# Swapping side chains in an antibody against chicken VSIG1

The target is the Ig-like V-type domain of chicken V-set and immunoglobulin domain-containing protein 1 (VSIG1).

Target sequence: VVVTVPEKTVNVKTGGNATLLCTYTSSQPLGNFFIQWSFYSAKESQLHTIYYYSEGQSYSYGEFKDRITAATSPGNASITISNMQPSDTGSYTCEVFSPQDDAGQSQKSVIVNVL

Starting antibody Fv, numbered sequentially along each chain: VH: EVQLVQSGAEVKKPGSSVKVSCKASGGIFILPTFSWVRQAPGQGLEWMGVIFPVINYANYAQKFQGRVTITADESTSTAYMELSSLRSEDTAVYYCARPNSFSILSNALGYWGQGTLVTVSS VL: NFMLTQPHSVSESPGKTVTISCTRSSGSISIYDVQWYQQRPGSAPTTVIYDNNKRPSGVPDRFSGSIDSSSNSASLTISGLKTEDEADYYCQSRANRYTSYVFGGGTKLTVL

In silico complex, binder last:
């Protein structure tokens, strides 16, 4: 699976929405697969999963619960995060995994600055 | 805190099977994986396989293909490893392990079970 | 499939610096992140480096990791060696085609 993130940096103002664009392509039918977004917080110096999707089920975690709207079309892993705060500044990673197509670069990151 | 607790030590005869359990607590079980790693006495770490419980997909090292079965029960937060046709060279400590992040591509096995000694002798 | 090759043993005196190498036989070291584990006798392994060069919380900053694309290798460096660092050390990465993990053969570190 090859993941594409066309915007490497996203700038938003406090209280605004951030759209993190992510698309994926596969050389084969994917079968069972999942999409994951993670957040690297400079404050905590750790990656945390904020969003997960598999087989029609989606989950949002931690301080991002109820703040994430995800794209629904095939090949689209984009998310929109509402009510962005300065503490949400950091690196966001889009991952798509399929055991049927585990070759290629299946993760890419976006830097988000909240001003 | 995430903890992995494995079933107790076992003594087995050649040709039999063993099934080791690994119960996870203190975290989100559904993501991302359980791995099984063994270590024969005086030897290095040897990866046996992995399961992705949410998509019910397991992958095995070629050496164990056909003899190992890895399963998971999400309702009990428990992974299992079954090794069949046991031989004396299968005597080892068997570990379960999980990543310390939800990124499947990060591969850092940050949480390890205490190990289960399986002894295969006649 | 590929192999990760480590020296069988290394030794060095307290207070000095040691480097343990991990060479990947095929595929690029820079595509899949390298982890390093410490194992003391009778204990489960613990992570000292993940994602090539990151330390888990609680691991001293005298532990560092690096990769070198030209030699297709990773290195664990331990500075200011202490006797408590005497252990077996394993590198780990994964296969390009499968979500399989591969461990290096392990390196026994002896401190004096």
């Amino acid at each position: 699976v090859v993941v594409t993130v066309p915007e490497k940096t996203v700038n938003v103002k406090t209280g605004g929405n951030a759209t993190l664009l992510c698309t994926y392509t596969s050389s084969q039918p994917l079968g069972n697969f999942f999409i994951q977004w993670s957040f690297y917080s400079a404050k905590e110096s750790q990656l945390h999963t904020i969003y997960y999707y598999s087989e029609g089920q989606s989950y949002s975690y931690g301080e991002f619960k109820d703040r994430i709207t995800a794209a629904t079309s095939p090949g689209n892993a984009s998310i929109t995060i509402s009510n962005m705060q300065p503490s949400d500044t950091g690196s966001y990673t889009c991952e798509v995994f399929s055991p049927q197509d585990d070759a290629g670069q299946s993760q890419k990151s976006v830097i988000v600055n909240v001003l | 805190e995430v903890q992995l607790v494995q079933s107790g030590a076992e003594v087995k005869k050649p040709g039999s099977s063993v099934k080791v359990s690994c119960k996870a607590s203190g975290g989100i079980f559904i993501l991302p994986t359980f791995s099984w790693v063994r270590q024969a006495p005086g030897q290095g770490l040897e990866w046996m396989g992995v399961i992705f419980p949410v998509i019910n997909y397991a992958n095995y090292a070629q050496k164990f293909q056909g003899r190992v079965t890895i399963t998971a029960d999400e309702s009990t937060s428990t992974a299992y490893m079954e090794l069949s046709s046991l031989r004396s060279e299968d005597t080892a400590v068997y570990y379960c392990a999980r990543p310390n992040s939800f990124s499947i591509l990060s591969n850092a096995l940050g949480y390890w079970g205490q190990g289960t000694l399986v002894t295969v002798s006649s | 499939n590929f192999m990760l090759t480590q020296p069988h043993s290394v030794s060095e005196s307290p207070g000095k610096t040691v480097t343990i190498s991990c060479t990947r036989s095929s595929g690029s070291i820079s595509i899949y992140d390298v982890q390093w584990y410490q194992q003391r006798p009778g204990s489960a392994p613990t992570t000292v480096i993940y994602d090539n060069n990151k330390r888990p919380s609680g691991v001293p900053d005298r532990f560092s990791g690096s990769i070198d694309s030209s030699s297709n290798s990773a290195s664990l460096t331990i500075s200011g060696l202490k006797t408590e660092d005497e252990a077996d050390y394993y590198c780990q990465s994964r296969a390009n085609r499968y979500t399989s993990y591969v461990f290096g053969g392990g390196t026994k570190l002896t401190v004096l």

Every structure and effect described here comes from computational prediction, and none has been measured.

## Heavy-chain L31D and L105G, light-chain Y50R and Y98W

Heavy-chain Leu31 rests against target Tyr52, and heavy-chain Leu105 against target Gln107. Light-chain Tyr98 grazes target Asp102, while light-chain Tyr50 has no consistent partner.

Predicted affinity hardly moves, so the starting design remains the baseline. The mutant cannot be placed reliably on the target, which leaves no contacts to explain the result.

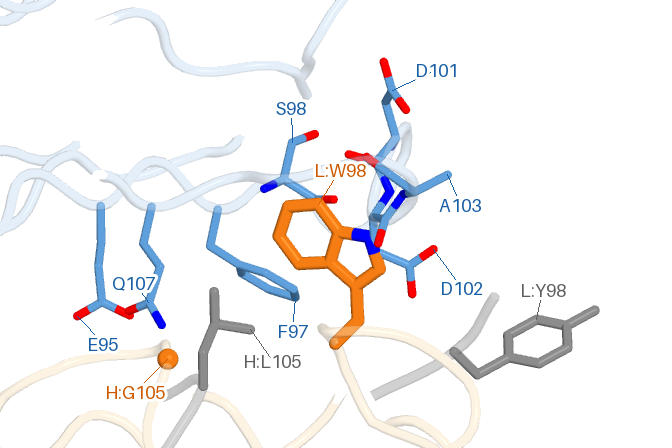
Light-chain Y98W and heavy-chain L105G, overlaid on the earlier pose, with old side chains gray, new ones orange and target residues, including Phe97, Asp102 and Gln107, blue. Each close-up shows one of several predicted models, with close polar atoms joined by dashes; the text goes by what most predictions agree on, which may be fewer bonds.

## Heavy-chain I104Y

Ile104, in CDR-H3, lies against the rings of target Phe34 and Phe97. The swap to tyrosine is computed to be about neutral and is dropped. The mutant's binding position is uncertain, so this does not show that tyrosine fits the site.

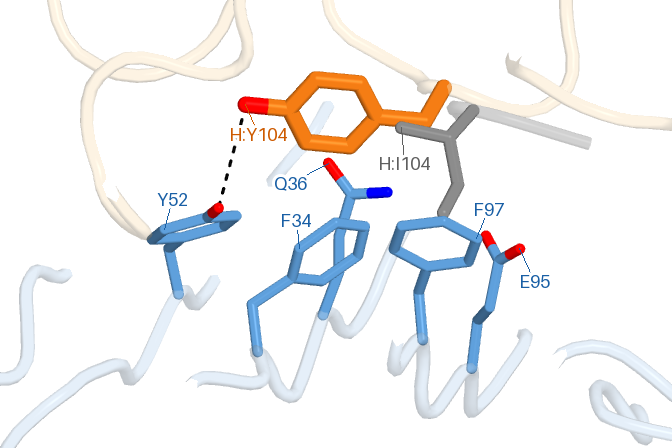
Heavy-chain I104Y with target Phe34, Gln36, Glu95 and Phe97.

## Heavy-chain I30F

In CDR-H1, Ile30 touches target Tyr59. With phenylalanine here, the modelled interface is no better or worse, and the baseline stands. The ring reaches target Thr49 and Tyr61 as well as Tyr59, but heavy-chain Leu31 loses target Tyr52. The gain and loss may cancel.

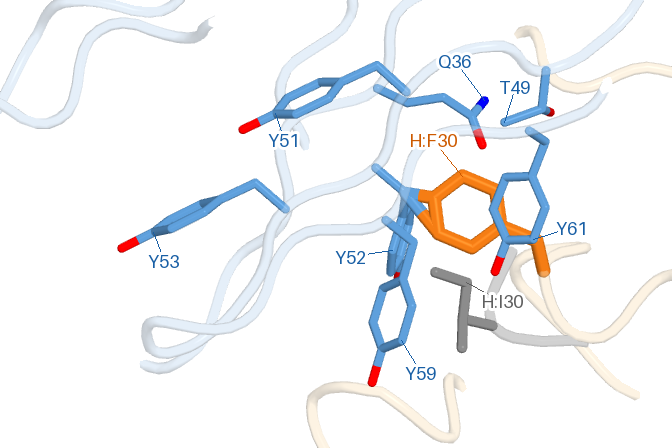
Heavy-chain I30F near target Thr49, Tyr59 and Tyr61, with the old binder overlaid on the new pose.

## Heavy-chain F34L

Phe34 of CDR-H1 makes no lasting contact with the target. Leucine leaves predicted affinity essentially unchanged and is not kept. It has no regular partner either. Elsewhere, heavy-chain Phe102 picks up target Leu47 while light-chain Thr99 lets go of target Phe97, possibly another even trade.

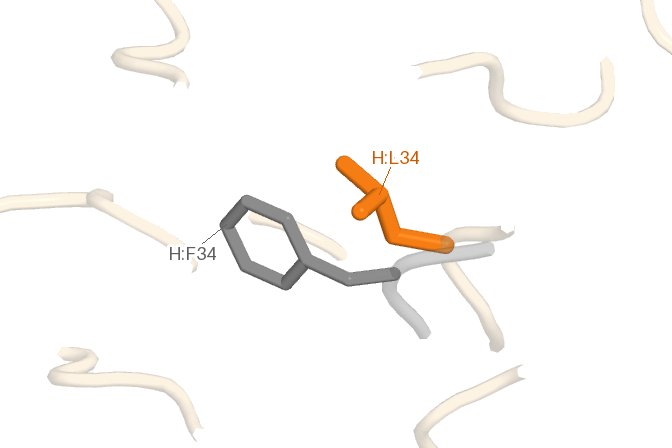
Heavy-chain F34L, with no target residue near enough to draw.

## Heavy-chain I55L and F102E, light-chain S28D and R97S

Heavy-chain Ile55, in CDR-H2, sits among target Asn32, Phe34, Phe97 and Pro99, with a hydrogen bond from its backbone to Asn32. Heavy-chain Phe102 leans on target Thr49 and bonds through its backbone to target Gln36. Light-chain Arg97 just brushes target Asp102, and light-chain Ser28 has no stable contact.

Predicted affinity rises sharply, and this mutant becomes the baseline.

Heavy-chain Glu102 keeps the backbone bond and adds hydrogen bonds to the side chain and backbone of target Thr49. Light-chain Ser97 bonds to target Asp102, while light-chain Asp28 remains unengaged. Heavy-chain Leu55 adds target Phe33 but lacks the bond to Asn32. The backbone of heavy-chain Ile104 and Leu105 now bonds to target Glu95, and heavy-chain Ile30 leaves target Tyr59. Better-matched polar groups may explain the gain, but no single swap can take the credit.

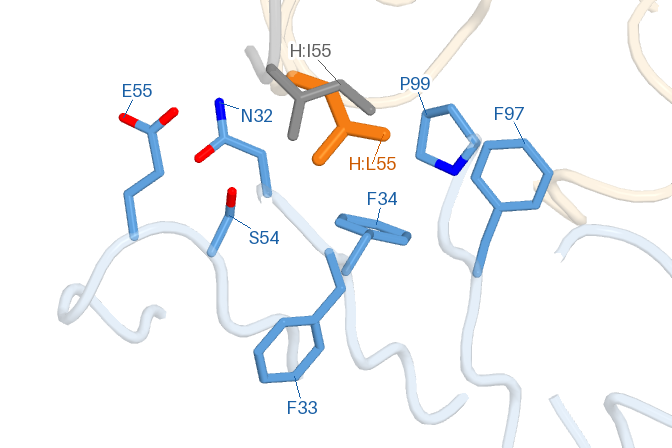
Heavy-chain I55L among target Asn32, Phe33, Phe34, Phe97 and Pro99.

## Heavy-chain L31F, E102F and L105N, light-chain Y98K

In the new baseline, heavy-chain Leu31 touches target Phe34, Thr49 and Tyr52. Heavy-chain Glu102 bonds to target Gln36 and Thr49, and heavy-chain Leu105 engages target Glu95 and Gln107. Light-chain Tyr98 still skims target Asp102.

The modelled interface deteriorates, so these swaps are discarded. Light-chain Lys98 reaches target Phe97, Gly104 and Ser106, but the heavy chain gives up contacts: position 31 loses target Phe34, position 102 loses Thr49, and position 105 loses its backbone bond to Glu95. Those losses may outweigh the gains, though their separate effects are unknown.

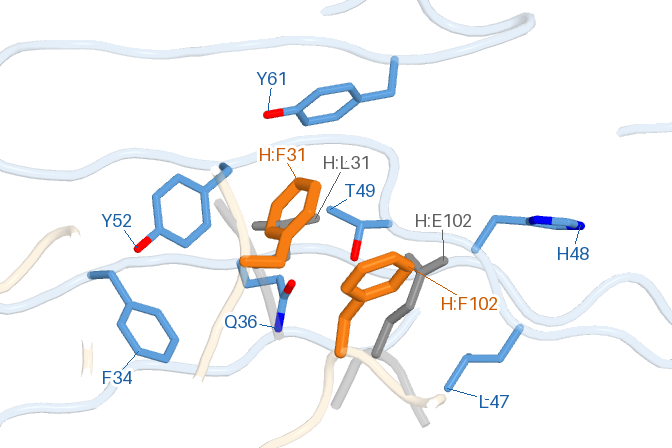
Heavy-chain E102F and L31F beside target Phe34, Gln36, Thr49 and Tyr52.

## Heavy-chain P99A

Pro99 sits at the base of CDR-H3, without a regular target partner. Alanine is computed to be favorable and joins the baseline.

It does not engage the target either. Instead, heavy-chain Ile28 gains contact with target Tyr61, and the backbone of heavy-chain Val54 bonds to target Ser54. Heavy-chain Glu102 loses its bond to the backbone of target Thr49, and light-chain Thr99 leaves target Phe97. Proline restricts backbone geometry, so removing it may let the loops settle more comfortably.

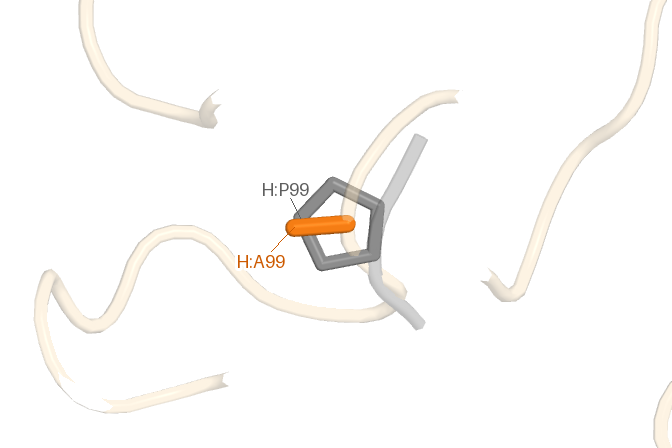
Heavy-chain P99A, with no target residue within drawing range.

## Heavy-chain I28F, L55Y and S103G, light-chain S97R

Heavy-chain Ile28 contacts target Tyr61, and heavy-chain Leu55 nestles among target Asn32, Phe33, Phe34, Phe97 and Pro99. Heavy-chain Ser103 hydrogen-bonds to target Glu95, as light-chain Ser97 does to target Asp102.

Predicted affinity falls steeply, and the baseline is retained. No dependable binding arrangement emerges. Removing hydroxyls that pair with acidic residues could be costly, as could crowding from tyrosine, but both explanations are conjecture.

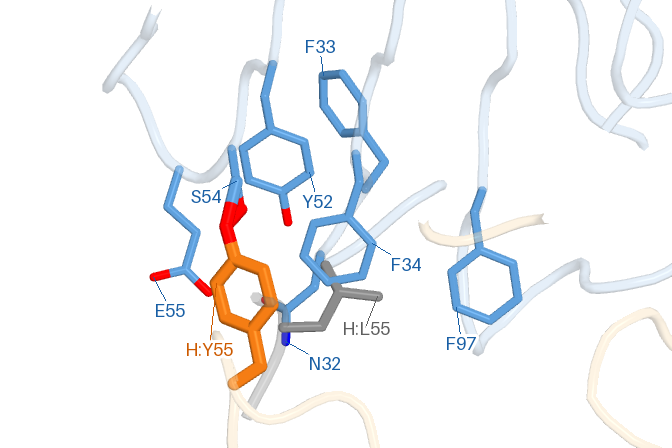
Heavy-chain L55Y with target Asn32, Phe33, Phe34 and Phe97.

## Heavy-chain S103F

This swap alone replaces the CDR-H3 serine that bonds to target Glu95. It is computed to be unfavorable, and serine stays. The phenylalanine lies against target Gln36, Ser38 and Leu47, but has no hydroxyl to offer the glutamate. Added nonpolar contact apparently cannot make up for that well-placed hydrogen bond.

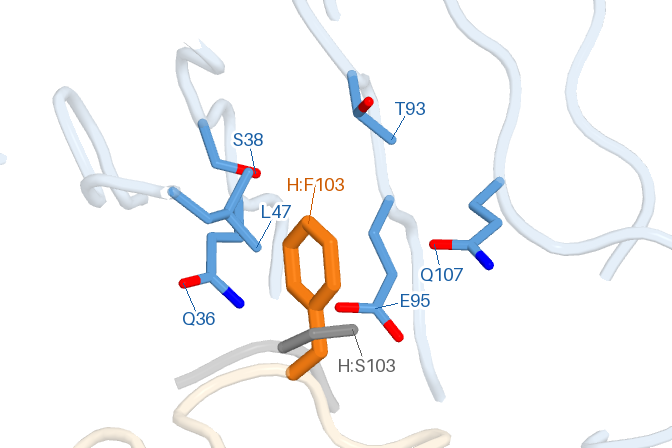
Heavy-chain S103F near target Gln36, Ser38, Leu47 and Glu95.

## Heavy-chain I30L, S103K and I104L, light-chain Y98F

On the heavy chain, Ile30 now touches target Tyr52, Ser103 bonds to target Glu95, and Ile104 fits against target Phe34, Glu95 and Phe97. Light-chain Tyr98 also meets target Phe97.

The modelled interface deteriorates badly, and none of the swaps is kept. Heavy-chain Lys103 goes to target Leu47 and Gln107 rather than pairing with Glu95, despite their opposite charges. Heavy-chain Leu104 retains only target Phe34, and neighboring Leu105 loses target Gln107. Heavy-chain Leu30 and light-chain Phe98 make only glancing contact. A disturbed CDR-H3 is a plausible cause, although the swaps cannot be separated.

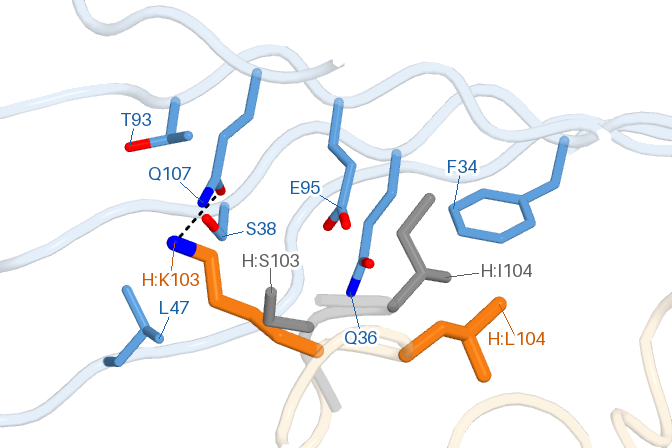
Heavy-chain I104L and S103K with target Phe34, Leu47, Glu95 and Gln107.

## Heavy-chain E102F

Glu102 of CDR-H3 bonds to target Thr49 through its side chain and to target Gln36 through its backbone. Restoring the original phenylalanine makes little difference to predicted affinity, and glutamate remains in the baseline.

The bond to Gln36 survives while the one to Thr49 disappears. The side-chain bond therefore seems dispensable here, which cautions against crediting or blaming this position for the earlier combined results.

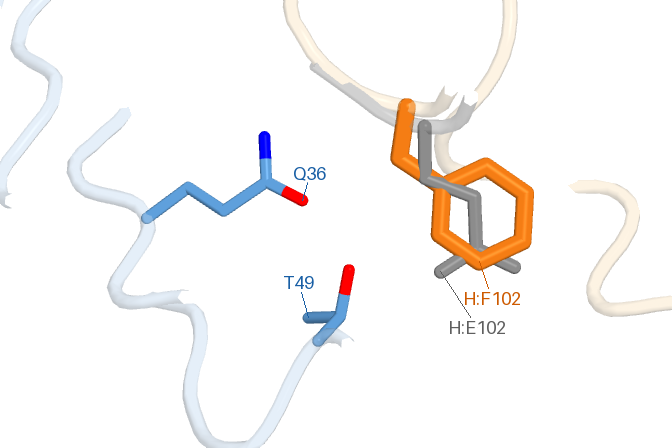
Heavy-chain E102F beside target Gln36 and Thr49.

## Heavy-chain I104F

Heavy-chain Ile104 contacts target Phe34, Glu95 and Phe97, and its backbone bonds to Glu95. The modelled interface holds level with phenylalanine, so the baseline is unchanged. The ring touches the same residues, though the backbone bond is lost. This aromatic patch seems to accept a larger hydrophobic group without rewarding it.

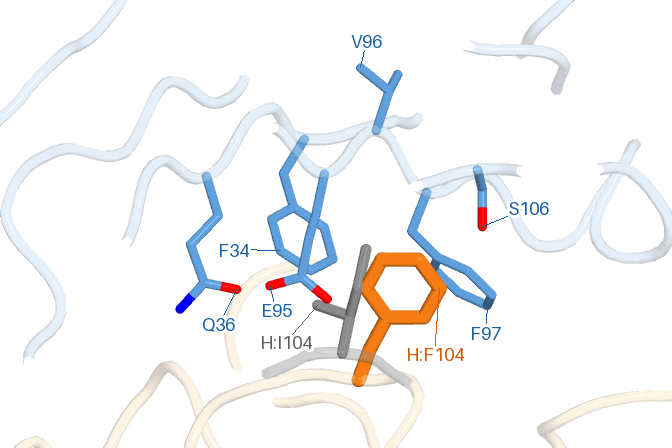
Heavy-chain I104F with target Phe34, Glu95 and Phe97.

## Heavy-chain L105F

Next along CDR-H3, Leu105 rests on target Gln107. Predicted affinity stays about where it was with phenylalanine, and leucine is retained. The ring spreads across target Glu95, Phe97, Ser106 and Gln107, while heavy-chain Ile104 stops pressing against Glu95. The larger residue may partly be taking over its neighbor's surface.

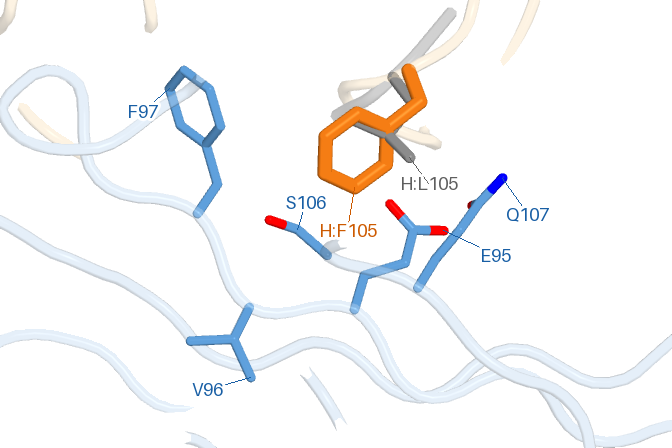
Heavy-chain L105F near target Glu95, Phe97, Ser106 and Gln107.

## Light-chain I31N

Ile31, in CDR-L1, has no persistent target contact. Asparagine is computed to be neutral and is not adopted. It finds no partner either, which probably explains why the change in polarity matters so little.

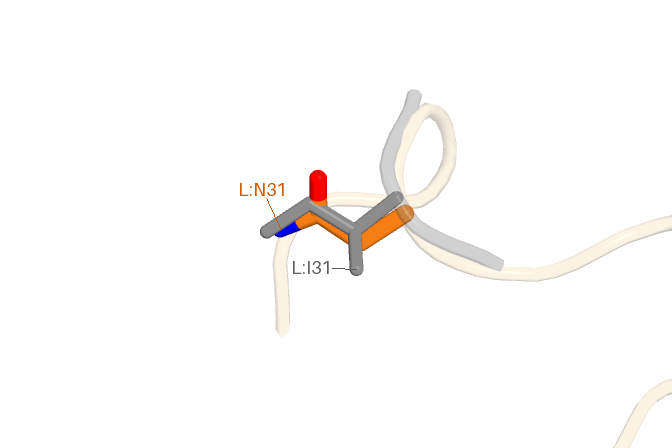
Light-chain I31N, with no target residue close enough to show.

## Heavy-chain S106D

Ser106 of CDR-H3 does not consistently touch the target. With aspartate, the modelled interface improves, and the mutant becomes the baseline.

The aspartate also stays out of contact, so its effect is presumably indirect, perhaps through loop positioning. The backbone of heavy-chain Ile104 gains a bond to target Gln36. Light-chain Tyr98 forms a backbone-to-backbone bond with target Asp102 and settles against target Ala103. In exchange, heavy-chain Ile30 leaves target Tyr52, heavy-chain Val54 loses its bond to target Ser54, and heavy-chain Leu55 no longer presses on target Asn32.

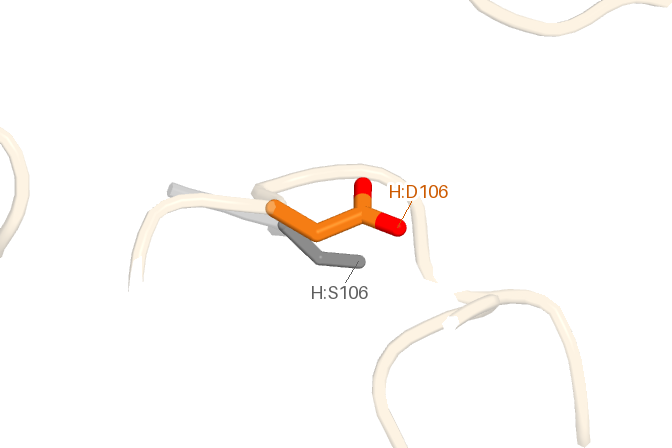
Heavy-chain S106D, with no target residue near enough to appear.

## Heavy-chain T33V

Thr33, in CDR-H1, lacks a stable target partner. Valine, similar in shape but without the hydroxyl, leaves predicted affinity much the same, and threonine stays. The valine does not engage the target either, suggesting that the hydroxyl contributes little to the interface.

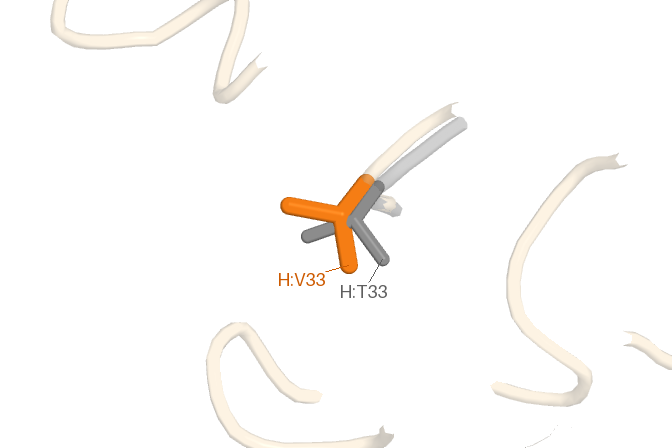
Heavy-chain T33V, with no target residue in drawing range.

## What the predictions favor against this target

The best design carries heavy-chain I55L, P99A, F102E and S106D with light-chain S28D and R97S. Its predicted affinity is far above that of the starting antibody, and its interface is modelled with confidence.

Final sequence: VH: EVQLVQSGAEVKKPGSSVKVSCKASGGIFILPTFSWVRQAPGQGLEWMGVIFPVLNYANYAQKFQGRVTITADESTSTAYMELSSLRSEDTAVYYCARANSESILDNALGYWGQGTLVTVSS VL: NFMLTQPHSVSESPGKTVTISCTRSSGDISIYDVQWYQQRPGSAPTTVIYDNNKRPSGVPDRFSGSIDSSSNSASLTISGLKTEDEADYYCQSRANSYTSYVFGGGTKLTVL

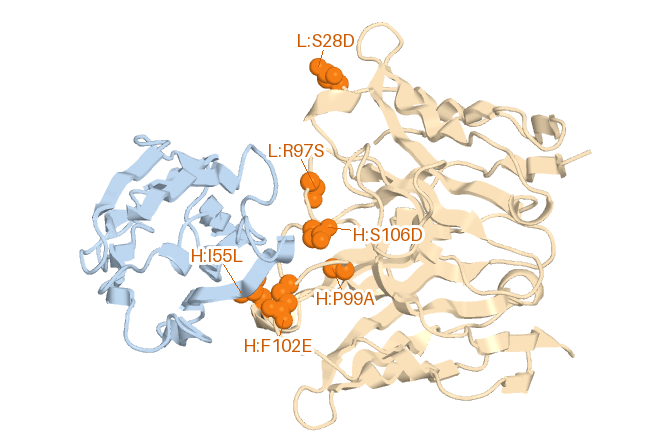
The final complex, with the target pale blue, the binder pale orange and side chains that differ from the start as orange spheres.

The predictions favor hydrophobic cover for the target's aromatic face. Heavy-chain Phe52, Val54, Leu55, Tyr57, Ile104 and Leu105 gather around target Phe34 and Phe97, while heavy-chain Leu31 and Ile28 meet target Tyr52 and Tyr61, respectively. Aliphatic side chains suffice at heavy-chain positions 30, 104 and 105, where aromatic swaps bring no computed gain.

At the target's acidic residues, the favored design uses small hydrogen-bond donors: heavy-chain Ser103 for target Glu95, and light-chain Ser97 and Thr99 for target Asp102. Light-chain Tyr98 adds bonds along the same target loop as Asp102. The evidence is strongest for Ser103, since every mutant that replaces it fares worse, though only phenylalanine is tested alone. Heavy-chain position 102 is more tolerant, with either glutamate or phenylalanine keeping the backbone bond to target Gln36.

Residues that support CDR-H3 matter too. Alanine at heavy-chain 99 and aspartate at heavy-chain 106 each raise predicted affinity without a lasting target contact of their own. The predictions favor keeping these supports, and argue against adding bulk for extra contact where it costs the hydrogen bond between heavy-chain Ser103 and target Glu95.